# Design review: a minibinder for a Capnocytophaga HipA N-terminal subdomain protein

The target was a HipA N-terminal subdomain 1 domain-containing protein from Capnocytophaga, or possibly one domain of it.

Target sequence: MQETYYFHLFLAHIAEGKTKEYDTYVFDEENNNPLFFKELRINDYAFGKYGIEVLQPDFRYELPLSELLKHSLLKKEHLSSVEEICKTKGISPNSYIILYRRGLKIPKNPQLSHPDLHYIGEYEMDENALISKKILFPHLF

Its site combined a strand, the surrounding loops and a partly hydrophobic helix near the C terminus. The binder, 94 residues long, met this surface with two helices and the loop between them.

Starting binder: GDEMLKDIMAEILTILRLMVNHLKYLKRKEKGDDDDEGGIYIRFDFEDPEEIIDTIEKFLDLLEDLLEEIDDEDFEELKEEVKELKEEVEELRN

The binder's helices rested against target Ile131, Ile135 and Leu136, while its loop followed the target strand from Ile52 to Leu55. All structures and binding effects here came from computation, not experiment. Each mutant was built on, and compared with, the best design up to that point, called the reference.

## The loop beside target Glu53 and Phe47

Phenylalanine 44 to arginine gave a binder likely on par with the reference, and was not kept. The arginine still lay against target Glu53, now with a salt bridge, and also touched Phe137 and hydrogen-bonded to Tyr100. Its positive charge sat near target Lys133, however, which may have cancelled those gains.

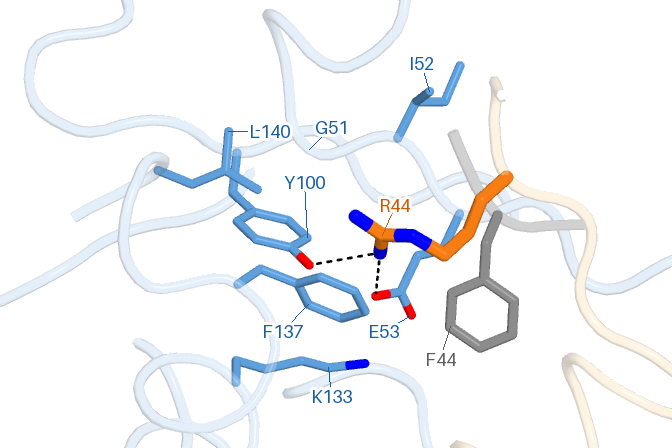
Phenylalanine 44 to arginine, with the old side chain gray, the new one orange and target residues, including Glu53, Tyr100, Lys133 and Phe137, blue. Dashes in these pictures mark polar contacts in a single prediction; the description keeps to bonds found in a majority of the models.

For the glutamate 47 to lysine mutant, predicted binding grew stronger, and it became the reference. Both side chains leaned on target Phe47, so the contacts did not explain the gain. Removing a negative charge near a target rich in acidic residues may have helped.

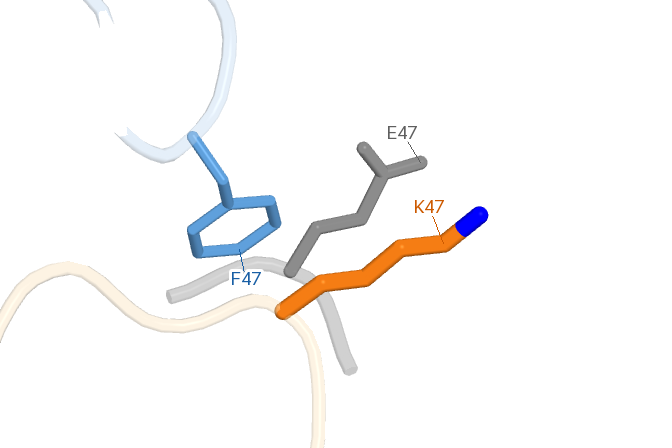
Binder glutamate 47 to lysine, beside target Phe47.

With phenylalanine 44 to lysine and aspartate 45 to arginine, modelled binding fell sharply. Lys44 formed a salt bridge with target Glu53. Asp45 had fitted against target Gly48 and Ile52, hydrogen-bonding to Tyr45 and the Gly48 backbone; the longer arginine bonded instead to Asn32 and the backbones of Phe27 and Tyr45. Binder Ile42 also left target Leu55 and His71. Disturbing the aspartate's niche was a plausible cause, though neither mutation was tested alone.

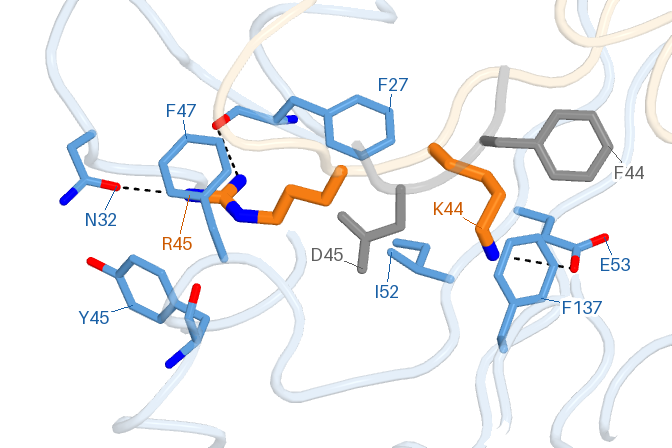
Phenylalanine 44 to lysine and aspartate 45 to arginine, with target Phe27, Asn32, Tyr45 and Glu53.

Aspartate 45 to glycine, by itself, likely made a poorer binder. Glycine paired its backbone with target Ile52 but gave up the hydrogen bonds to Tyr45 and Gly48 and the contact with Phe47. This suggested that the aspartate side chain helped anchor the loop; glycine's flexibility may have added to the cost.

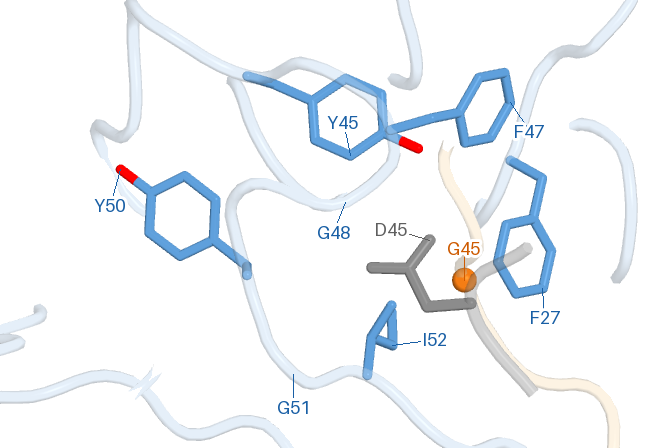
Binder aspartate 45 to glycine, among target Tyr45, Phe47, Gly48 and Ile52.

## The strand pairing and the first helix

For the mutant combining methionine 4 to lysine with tyrosine 41 to arginine, computed affinity rose, and both mutations were carried forward. In the first helix, Met4 had lacked a stable partner, whereas lysine made a salt bridge with target Glu127 and a hydrogen bond to Asn128. In the loop, Arg41 preserved the tyrosine's backbone pairing and contact with target Gln56. The new charge pair offered an explanation, but the credit could not be divided.

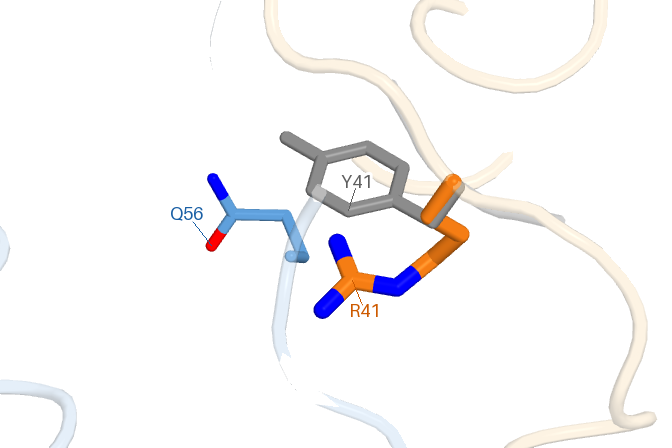
Tyrosine 41 to arginine, next to target Gln56.

When isoleucine 40 to valine was paired with isoleucine 42 to leucine, predicted binding went down. The shorter Val40 lost target His71 and only grazed Gln56. Leu42 stayed on target Leu55 but exchanged Glu53 for Val54 and Tyr96, while binder Arg41 gained a salt bridge with target Asp58. Even these conservative mutations appeared to upset the loop's fit.

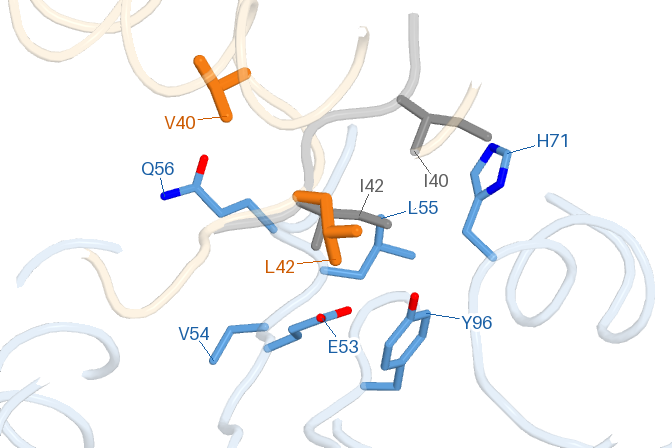
Isoleucine 40 to valine and isoleucine 42 to leucine, with target Leu55, Gln56, His71 and Tyr96.

Glutamate 11 to isoleucine with arginine 43 to methionine likely matched the reference, which stayed in place. Ile11 remained on target Ser132 and traded Ala129 for Asn128. Met43 lost the salt bridges to target Asp23 and Glu29 but retained the Phe27 contact and backbone pairing with Val54. Either those bridges contributed little, or gains such as a hydrogen bond from binder Asp7 to target Asn128 compensated.

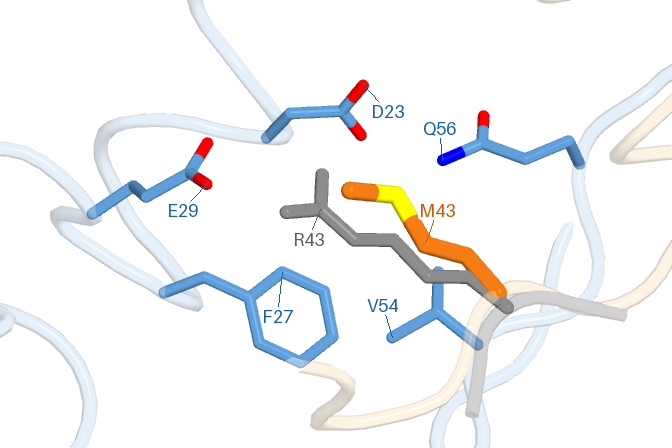
Arginine 43 to methionine, with target Asp23, Phe27, Glu29 and Val54.

For the isoleucine 42 to proline mutant, expected binding weakened. Isoleucine had nestled against target Glu53 and Leu55, while proline only brushed Val54 and Leu55, and binder Ile40 lost target His71. Proline's ring restricts the backbone and offers less reach, both probably unhelpful along this strand.

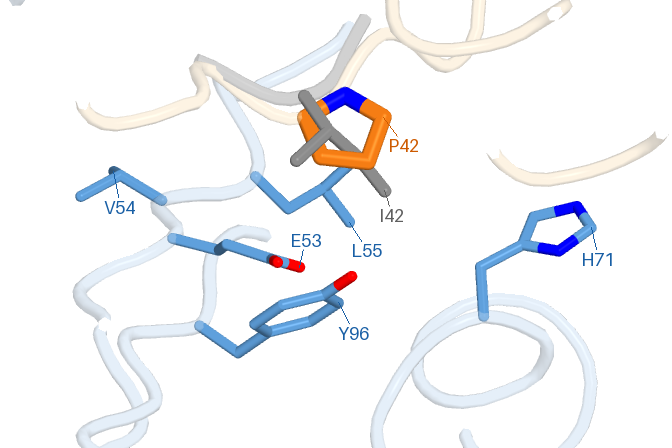
Isoleucine 42 to proline, beside target Glu53, Val54 and Leu55.

## The helical face and adjoining loop

With isoleucine 12 to glutamate and phenylalanine 59 to histidine, modelled binding dropped. Glu12 still touched target Leu136 and made a backbone hydrogen bond with Ser132, but lost Ile135. His59, in the second helix, kept the phenylalanine's contacts with target Ile135 and Leu136. Both mutations put more polar groups against a hydrophobic patch, a likely cost that could not be assigned to either alone.

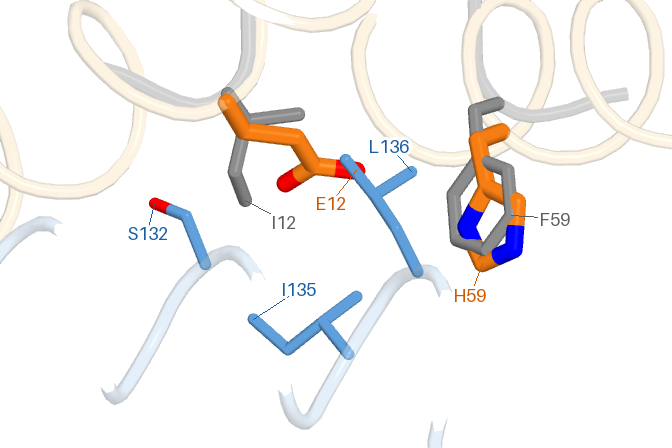
Isoleucine 12 to glutamate and phenylalanine 59 to histidine, facing target Ser132, Ile135 and Leu136.

Leucine 62 to lysine produced a binder predicted to be about as good as the reference, and was not retained. Neither side chain at this second-helix position consistently reached the target.

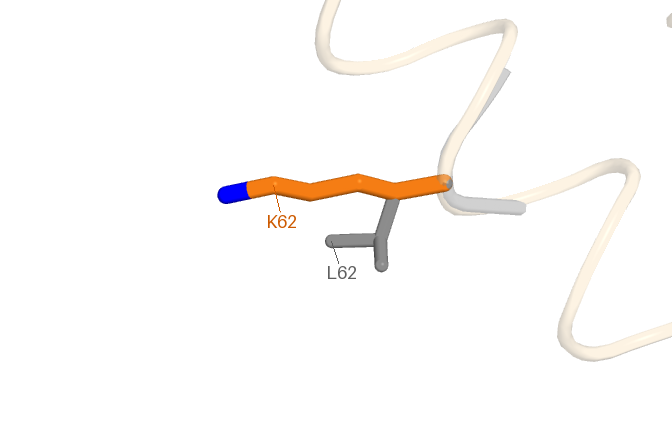
Leucine 62 to lysine, with no target residue near enough to draw.

For the leucine 18 to asparagine and aspartate 45 to glutamine mutant, computed affinity declined. Asn18 replaced a nonpolar contact with target His71 by a hydrogen bond. Gln45 still bonded to target Tyr45 and Gly48, but the backbone-to-backbone bond with Gly48 disappeared, and binder Ile8 lost target Ile131. Reduced hydrophobic contact, a poorer fit at position 45, or both could have been responsible.

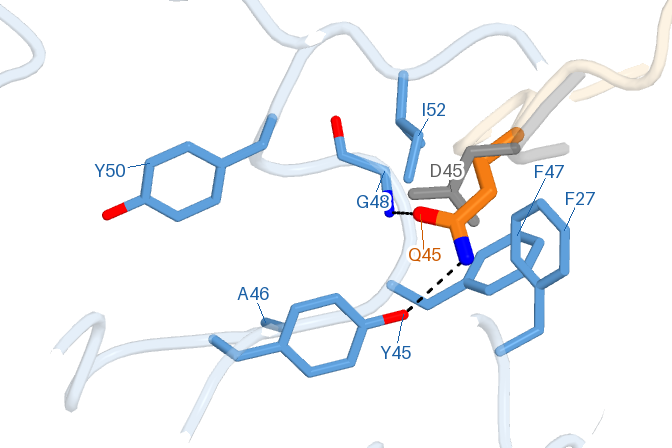
Binder aspartate 45 to glutamine, among target Phe27, Tyr45, Phe47 and Gly48.

After threonine 14 to isoleucine, predicted binding stayed level, and the reference was unchanged. Both residues merely skimmed target His71, so the added hydrophobic surface apparently found little to cover.

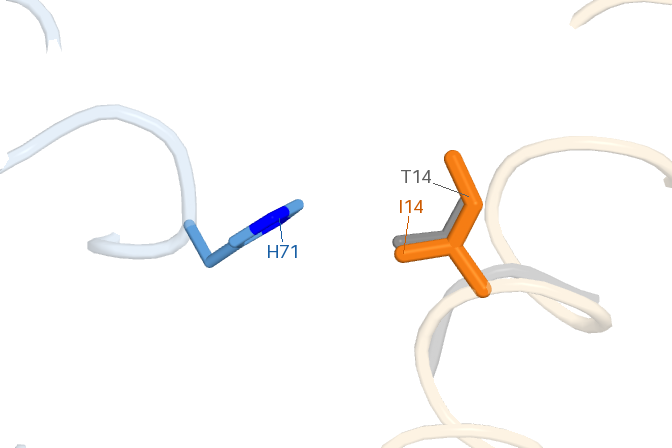
Threonine 14 to isoleucine, near target His71.

Lysine 47 to arginine was likely on par with the reference, so lysine remained. Arginine rested on target Phe47, as lysine and glutamate had. This fitted the idea that charge mattered more here than the exact side chain.

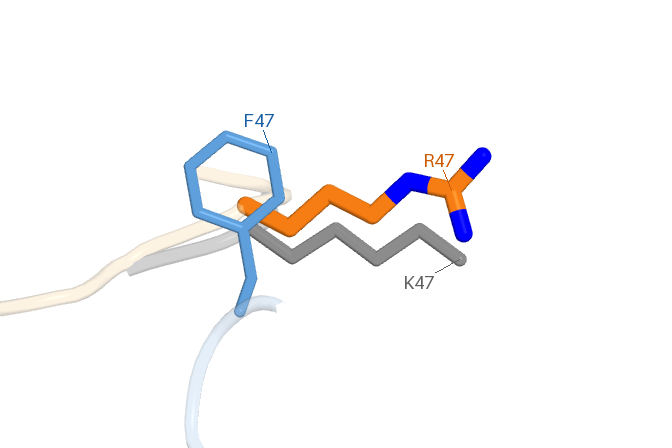
Binder lysine 47 to arginine, beside target Phe47.

For the threonine 55 to phenylalanine mutant, modelled binding strengthened, and it became the reference. Threonine had made no lasting contact from the second helix, but the aromatic ring reached target Leu136 and Phe137. Binder Phe44 also gained target Phe137, and binder His22 met target Gln56. Fuller coverage of the hydrophobic patch probably outweighed the contacts lost by binder Lys4, Ile15 and Leu16.

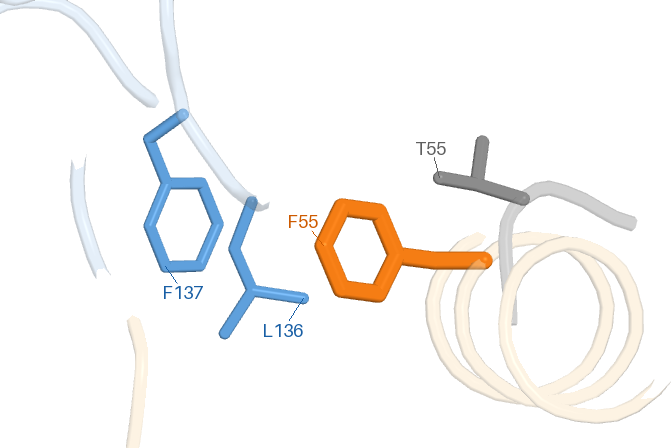
Threonine 55 to phenylalanine, with target Leu136 and Phe137.

## The loop near target Val54 and Arg60

With isoleucine 42 to arginine and arginine 43 to phenylalanine, expected binding went down. The pose shifted: Arg42 took over the former Arg43 salt bridges to target Asp23 and Glu29 and its backbone pairing with Val54, while Phe43 lay against Glu53. Binder Gly39 replaced Arg41 opposite target Gln56. The loop seemed to have slipped along the strand, preserving the charge pairs but sacrificing the isoleucine's contact with target Leu55.

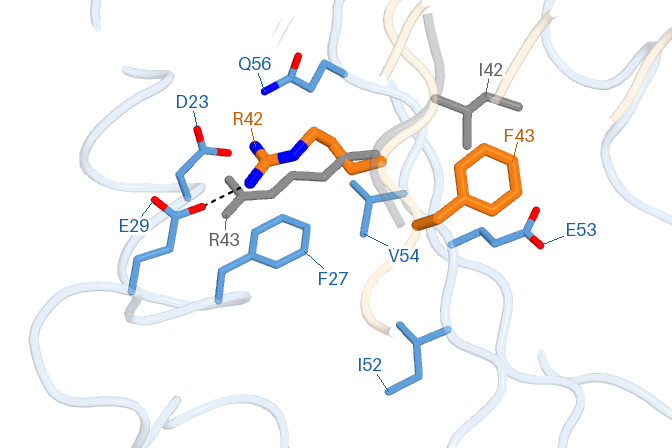
Isoleucine 42 to arginine and arginine 43 to phenylalanine, with target Asp23, Glu29, Glu53 and Val54.

Glutamate 37 to tyrosine likely bound about as well as the reference, and was not adopted. A salt bridge to target Arg60 gave way to contacts with Asp58 and Arg60, apparently an even trade.

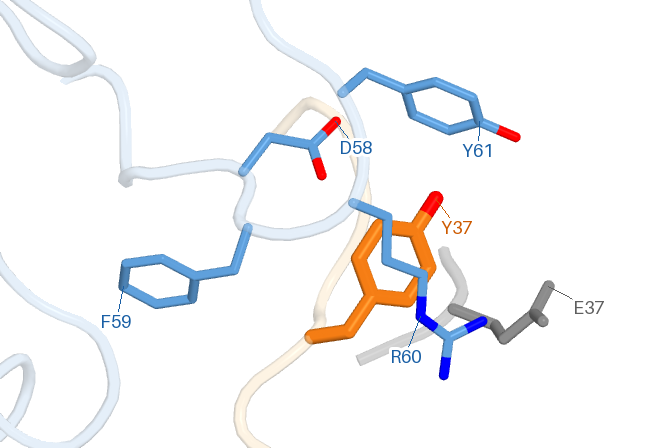
Glutamate 37 to tyrosine near target Asp58 and Arg60, with the old binder laid onto the new pose.

## The whole interface

The best design carried methionine 4 to lysine, tyrosine 41 to arginine, glutamate 47 to lysine and threonine 55 to phenylalanine. It was predicted to bind far better than the starting design, with a confidently modelled interface.

Final binder: GDEKLKDIMAEILTILRLMVNHLKYLKRKEKGDDDDEGGIRIRFDFKDPEEIIDFIEKFLDLLEDLLEEIDDEDFEELKEEVKELKEEVEELRN

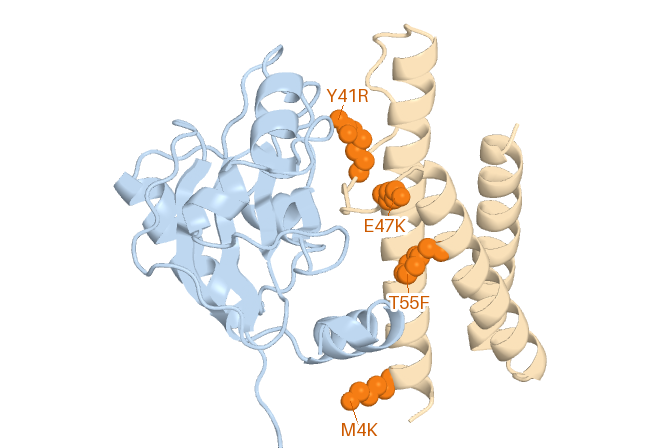
The final complex, with the target pale blue, the binder pale orange and side chains that differ from the start as orange spheres.

The predictions favored hydrophobic cover over target Ile135, Leu136 and Phe137, supplied by binder Ile12, Phe55 and Phe59. Along the strand, they favored backbone pairing through binder positions 41 and 43, a branched isoleucine at 42 and a short, hydrogen-bonding aspartate at 45. Lysine or arginine suited position 47, and Lys4 with Arg41 helped as a pair.

Binder positions 14, 37, 44 and 62 tolerated the single mutations tried, as did 11 and 43 when changed together, and a new salt bridge did not guarantee a gain. The predictions argued against polar groups on the hydrophobic patch, replacing Asp45, and mutations around Ile42 that loosened the loop or moved it along the strand.